Student: What is the target, and where is its binding site?

Tutor: It is an EthD family protein from Arcobacteraceae. The site spans a helical stretch, the loop after it and an adjoining strand. Every structure and outcome here is an in silico prediction, not a measurement.

Student: The target sequence is: MINVSVMYPNSADVKFNKEYYCNKHIPLISQLLGDAIKDIQVSFGLVGASIDEAPAFIAMVFMTFDSIEAFQTAFGPHAQRLVNDIPNYTNAQAQIQISEIASK

The starting minibinder, our initial parent sequence, is: EEKLKADKLKVRVIYEDKDGKEKTKTETYDASNMKTKQQLINAMSFIAQIQLYLFLGVNLKKKKIKILAIEITAIDADGKDILDLTLKIKYN

Backbone model:
């Protein structure tokens, strides 16, 4: 199984609408990609590497798929709609990582 | 913040097929809700990263296709280029 991680870097000028993300954007992902998503977890940054340091990422989503091909097949037809929703919740430049899940 | 009037993102994926021949695939994305340069850069960066992984799936099946570059151009309603991003991918 693989993990698709979308991570939104923190910065002095970052804006992230948590309510929209949780109540609009994430449900949209689930609606469009359906059962291809085997697990989904959203987290918001609390702290950085040291006391009083801001977190490196203001928000992250981790999505589990059976394979890269399963992700490609599910996401590809909806990429345009999902990309166009980003300005509604953030000005951050997302960092995307696809990883092999080795353990839980 | 500077406002831009983008209409589309034109995405060109430049790749090497299994015979070593250079090929180009072109797609377009609606970008009409992207109002600032930063919003356009963010969308272009997201698309570039995702296009790498979308093509990686094809590579895994065929094991011979290599992505060489991803070029993304923001185009206004008159068809005029207003912003470019190129991601070059290097292999050993």
């Amino acid at each position: 199984m693989i993990n698709v991680s979308v991570m939104y870097p923190n910065s002095a000028d970052v804006k992230f609408n948590k309510e929209y993300y949780c109540n609009k954007h994430i449900p949209l992902i689930s609606q469009l990609l359906g059962d291809a998503i085997k697990d989904i977890q959203v987290s918001f940054g609390l702290v950085g590497a040291s006391i009083d340091e801001a977190p490196a990422f203001i928000a992250m989503v981790f999505m589990t798929f059976d394979s890269i091909e399963a992700f490609q097949t599910a996401f590809g037809p909806h990429a345009q709609r999902l990309v166009n929703d980003i300005p509604n919740y953030t000005n951050a430049q997302a960092q995307i990582q696809i990883s092999e899940i080795a353990s839980k | 913040e500077e406002k831009l009037k983008a209409d589309k993102l034109k995405v060109r994926v430049i790749y090497e097929d299994k015979d070593g021949k250079e090929k180009t695939k072109t797609e377009t994305y609606d970008a009409s809700n992207m109002k600032t340069k930063q919003q356009l850069i963010n969308a272009m960066s997201f698309i570039a990263q995702i296009q790498l992984y979308l093509f990686l799936g094809v590579n895994l099946k065929k094991k011979k296709i290599k992505i060489l570059a991803i070029e993304i151009t923001a185009i206004d309603a008159d068809g005029k280029d207003i912003l470019d991003l190129t991601l070059k991918i290097k292999y050993n």

Compare a candidate carrying binder substitutions M34E, Q39V and K61H with the parent sequence: which is predicted to bind more tightly?

Tutor: The parent, by far; the candidate has no reliable pose. In the parent, loop residue Met34 rests against target Val83, Asn84 and Pro87, and Gln39, in the binder's first helix, also meets Pro87. Lys61 has no lasting contact. A charge beside that largely nonpolar patch may be costly.

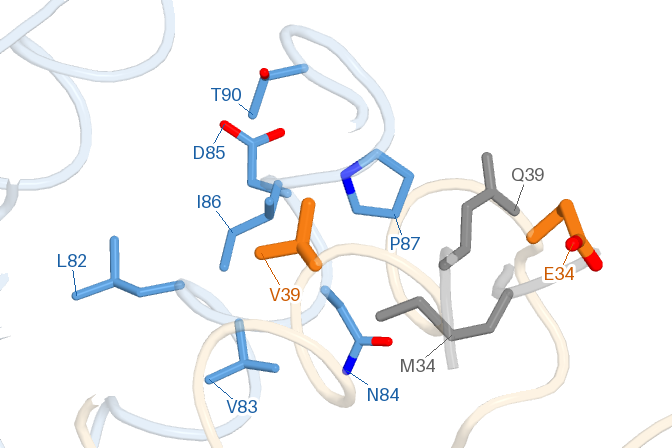
M34E and Q39V overlaid on the parent's pose near target Val83, Asn84 and Pro87, with old side chains gray, new ones orange and target residues blue. Throughout, dashed lines are the polar contacts of just the one model drawn; the discussion ignores those that don't recur across predictions.

Student: I'm curious whether N42D with Y53H, in that helix, leaves the target bound more firmly in the model.

Tutor: No, far less firmly, with no credible pose. The parent's Asn42 hydrogen-bonds to the backbone of target Asn91 and Ala92, while Tyr53 covers target Ile96 and Ile98. Aspartate lacks asparagine's side-chain hydrogen donor, and histidine offers less nonpolar surface; either could matter.

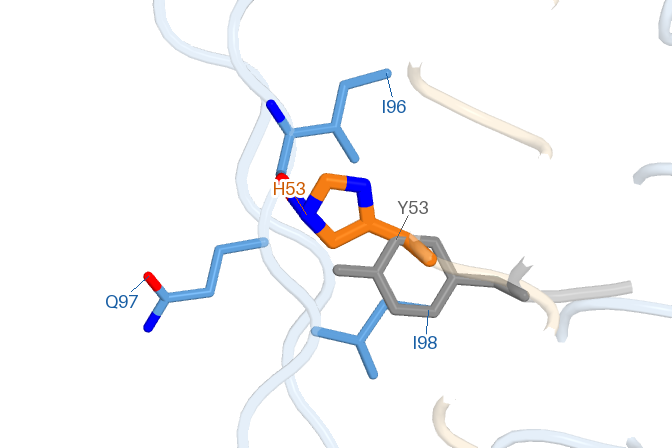
Y53H beside target Ile96, Gln97 and Ile98.

Student: Is the S45L, K61R candidate predicted to hold on as well as the parent?

Tutor: No, less well. Leu45 still touches target Gln93 but cannot make serine's hydrogen bond to it. Arg61, farther along the helix, gains a salt bridge with target Glu69 and contact with Ile68, apparently without compensating.

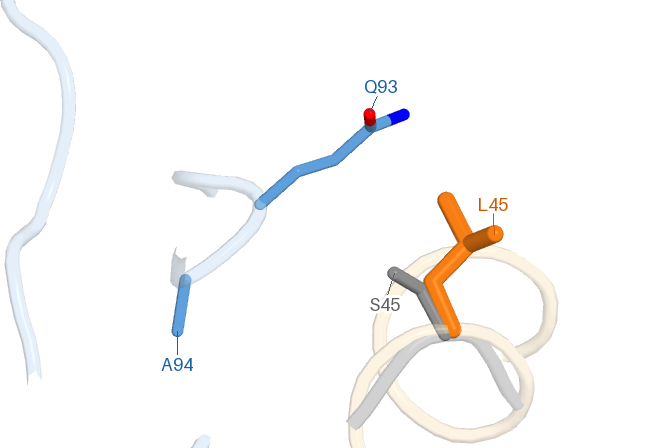
S45L beside target Gln93 and Ala94.

Student: Which does the model favor, the parent or T28Q, N42K and S45P?

Tutor: The parent, overwhelmingly; no dependable pose emerges. Strand residue Thr28 only grazes target Gln80, so I suspect the others. Lysine replaces Asn42's compact hydrogen-bonding group, and proline removes Ser45's hydroxyl and may distort the helix.

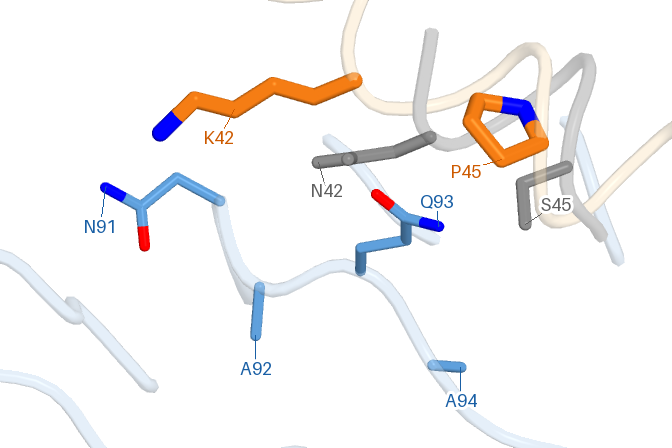
N42K and S45P near target Asn91 through Ala94.

Student: Do Q38Y and I47L make predicted binding firmer?

Tutor: No, weaker. Tyr38 loses glutamine's faint contact with target Asn91. Leu47 meets target Val83 as isoleucine does, while neighboring Phe46 trades target Ala94 for Phe75. The packing seems to shift, but the contacts give no clear cause.

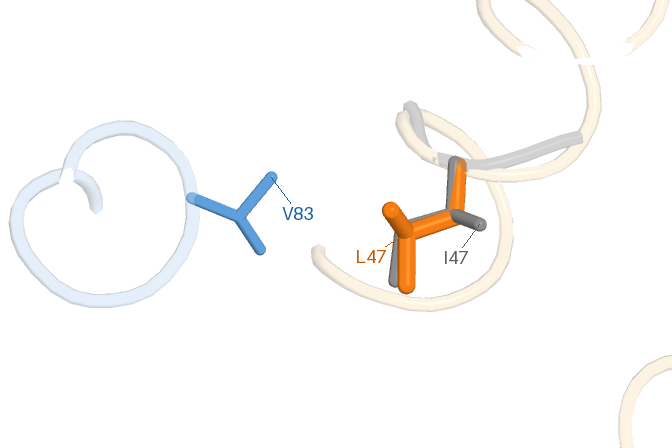
I47L beside target Val83.

Student: With L54I and V58A, does the modelled grip hold up?

Tutor: Yes, about equally, so the parent stays. Ile54 keeps leucine's contact and backbone hydrogen bond with target Gln72, and helix position 58 scarcely reaches that residue with either side chain.

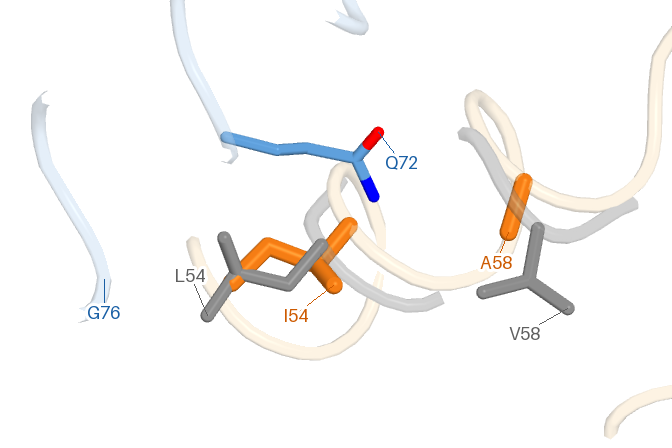
L54I and V58A near target Gln72 and Gly76.

Student: Compare D30N, Q39D and N42V with the parent: which should bind more tightly?

Tutor: The candidate, which becomes the parent sequence. Val42 exchanges asparagine's hydrogen bonds for nonpolar contact with target Asn91 and Ala92. Binder Gln38 now hydrogen-bonds to Asn91's backbone, and binder Ile41 reaches target Gln93. Asp39 still meets target Pro87, and strand residue Asn30 keeps its backbone bond to target Asn84. A snugger fit along the target loop is plausible, but no substitution can be credited alone.

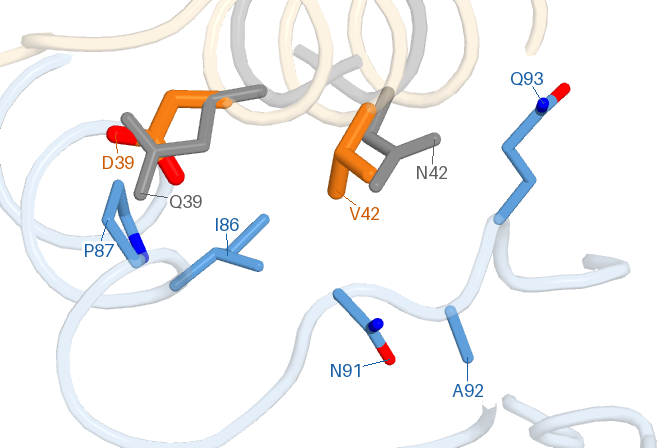
N42V and Q39D near target Pro87, Asn91, Ala92 and Gln93.

Student: Would M34Q, F46I and Q49M leave the target more firmly bound in the prediction?

Tutor: No, much less firmly; the pose becomes uncertain. Met34 now touches only target Asn84, but Phe46 fills a hydrophobic patch of target Val83, Ile86 and Ile96. Gln49 hydrogen-bonds to the backbone of target Ala94 and Ile96. Isoleucine shrinks the hydrophobic anchor, and methionine cannot reproduce those bonds.

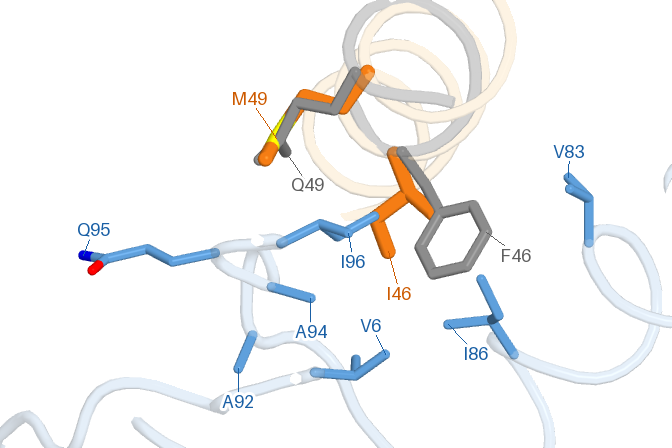
F46I and Q49M overlaid on the parent's pose near target Val83, Ile86, Ala94 and Ile96.

Student: Is F46E, Y53F and F55I expected to hold on as well?

Tutor: No, less well. Glu46 keeps target Ile86 but loses Val83 and Ile96, as might be expected of a charge among hydrophobic groups. Phe53 keeps target Ile98 and adds Ile96, while helix position 55 stays off the interface.

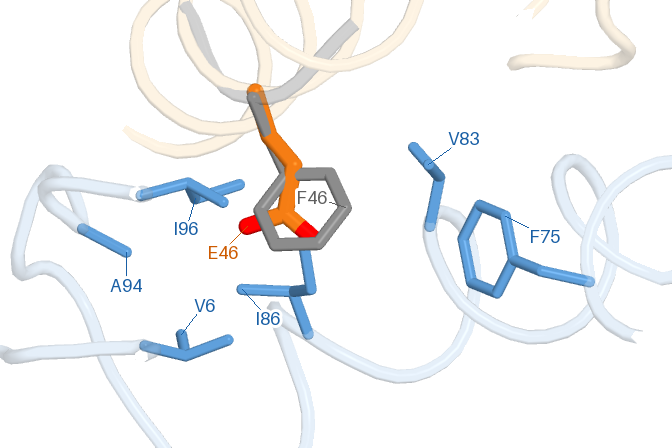
F46E near target Val83, Ile86 and Ile96.

Student: Between the parent and A43G, I50V and F55M, which has the stronger predicted binding?

Tutor: The parent. Ile50 spans target Phe75 and Ile96, whereas the shorter valine reaches only Phe75. Gly43, like alanine, just brushes target Val83 but may loosen the helix. Met55 adds only a glancing contact with target Gln72.

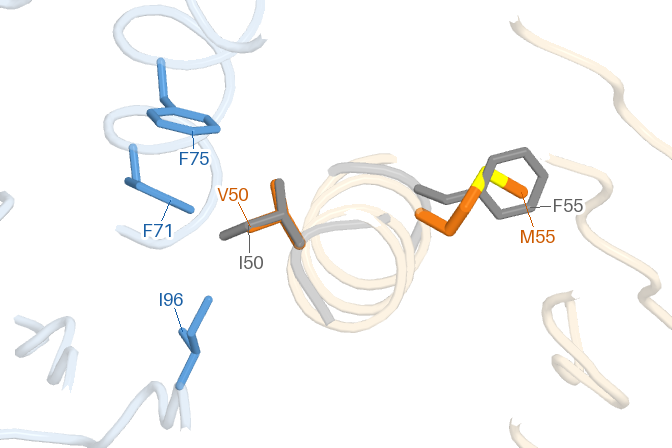
I50V and F55M with target Phe71, Phe75 and Ile96.

Student: I wonder whether L54F with L60A gives a firmer computed hold.

Tutor: Yes, firmer, and this becomes the parent sequence. Leu54 touches target Gln72 and Phe75; phenylalanine's broader ring adds Phe71 and Gly76, though the backbone bond to Gln72 goes. Binder Phe46 also reaches target Phe75. Helix position 60 has no stable contact before or after, so aromatic packing is the likelier explanation.

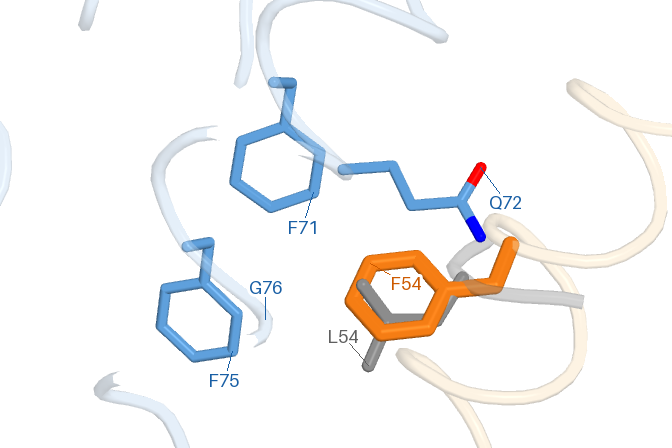
L54F against target Phe71, Gln72, Phe75 and Gly76.

Student: Does the predicted grip stay as strong with V42A, F46Y and Q49M?

Tutor: No, it is far weaker, without a trustworthy pose. Alanine trims the side chain lying along target Asn91 to Gln93, tyrosine brings a hydroxyl to Phe46's hydrophobic site, and Gln49's hydrogen-bonding amide is gone. Any could contribute.

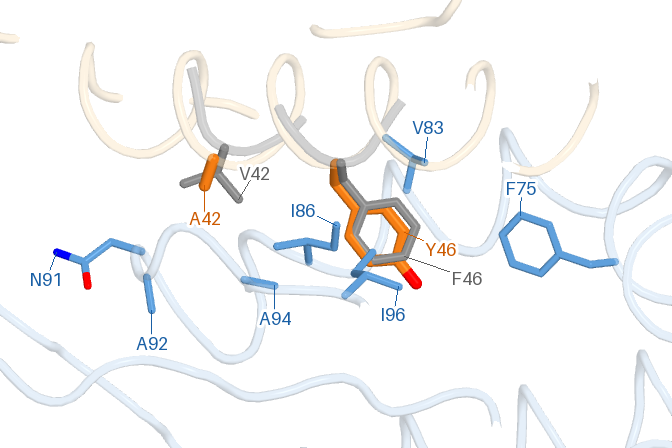
F46Y and V42A near target Phe75, Val83, Ile86, Asn91 and Ala92.

Student: Which is modelled as tighter, the parent or N30D, I50L and I72V?

Tutor: The parent. Leu50 retains isoleucine's contacts with target Phe71, Phe75 and Ile96, Asp30 adds a backbone bond to target Gln80, and binder strand position 72 remains outside the interface. However, binder Phe46 loses target Phe75 and Tyr29 loses target Val83, suggesting a subtly poorer fit.

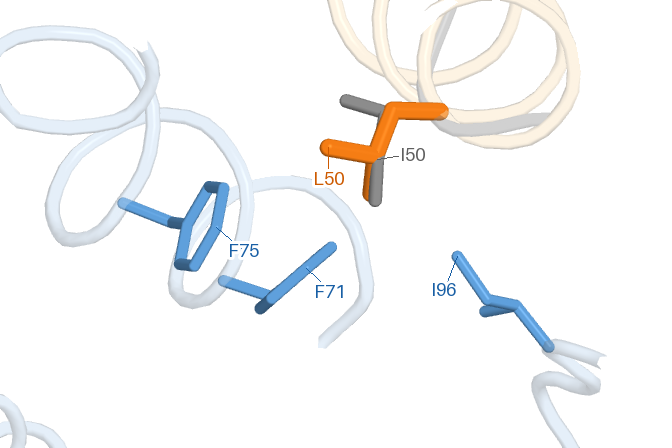
I50L beside target Phe71, Phe75 and Ile96.

Student: Are S45T and Q49M predicted to bind the target more firmly?

Tutor: No, far less firmly, with no convincing pose. Ser45 only skims target Gln93 and Ala94 in this parent, and threonine is a modest change. Every Q49M candidate so far loses its pose, pointing to Gln49's bonds with the target backbone, though Q49M never appears alone.

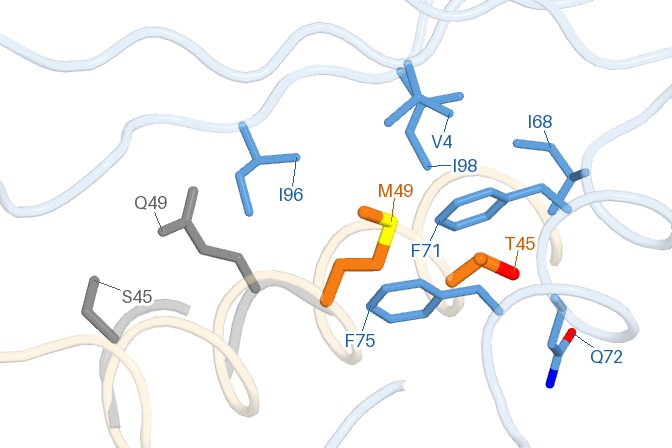
Q49M and S45T, with target Phe71, Phe75, Ile96 and Ile98 among the residues drawn.

Student: Should N30H, D39Y and F46W hold on as well as before?

Tutor: No, the prediction is far worse, and the pose is unresolved. All are enlargements: at Asn30 by target Asn84, Asp39 by target Pro87, and Phe46 amid target Phe75, Val83, Ile86, Ala94 and Ile96. Crowding is a reasonable guess.

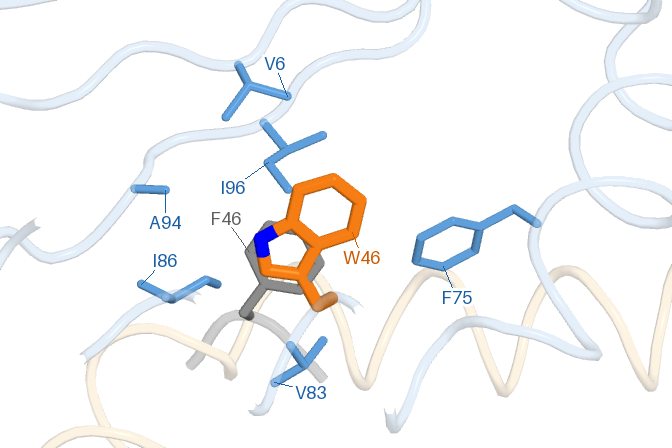
F46W near target Phe75, Val83, Ile86 and Ile96.

Student: Compare Q38A, D39Q and Q49H with the parent: which is expected to bind more tightly?

Tutor: The parent, by a wide margin. His49 still touches target Ile96 but loses the backbone bonds to it and Ala94. Ala38 loses the bond to target Asn91, while Gln39 keeps target Pro87. The missing hydrogen bonds probably explain much of the drop.

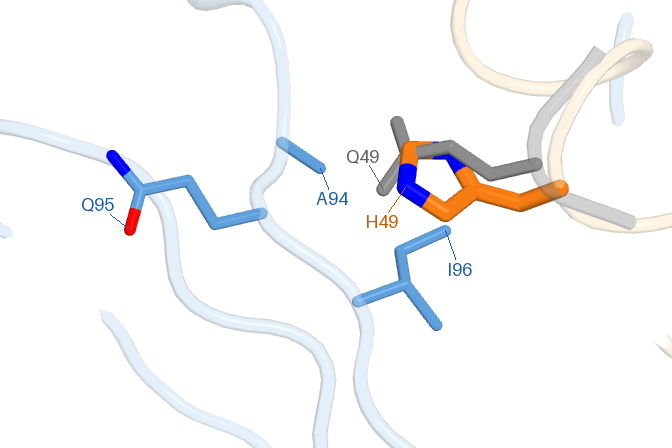
Q49H beside target Ala94, Gln95 and Ile96.

Student: Which design is best overall?

Tutor: The one carrying D30N, Q39D, N42V, L54F and L60A. It has a confident modelled interface and is predicted to bind far better than the start.

Its sequence is: EEKLKADKLKVRVIYEDKDGKEKTKTETYNASNMKTKQDLIVAMSFIAQIQLYFFLGVNAKKKKIKILAIEITAIDADGKDILDLTLKIKYN

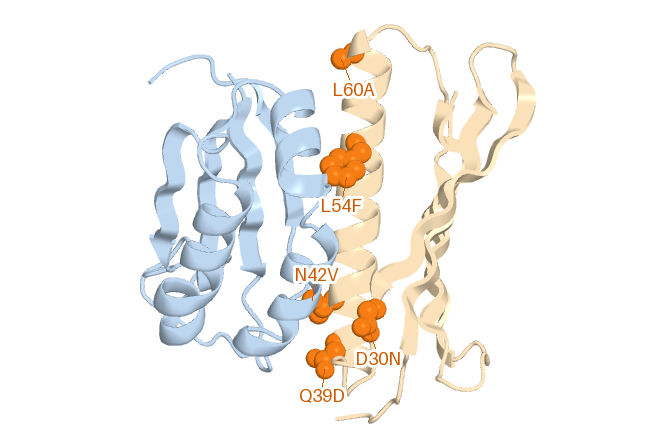
The final complex, target pale blue and binder pale orange, with side chains that differ from the start as orange spheres.

Student: So what does this target want from a binder?

Tutor: The predictions favor a helix pairing hydrophobic packing with hydrogen bonds to the target backbone. Binder Phe46 sits against target Phe75, Val83, Ile86 and Ile96, with Ile47 beside Val83. Ile50 and Phe54 cover target Phe71 and Phe75, and an aromatic ring at 53 covers target Ile96 and Ile98. Gln49 supplies an amide for the backbone of target Ala94 and Ile96, as Gln38 does for Asn91, while compact, nonpolar Val42 follows the target loop.

The predictions disfavor candidates that replace Gln49 or Phe46, swap Ile50 for valine or leucine, or put a charge at 42 or proline at 45. Those substitutions all come in combinations, so their individual effects remain inferences.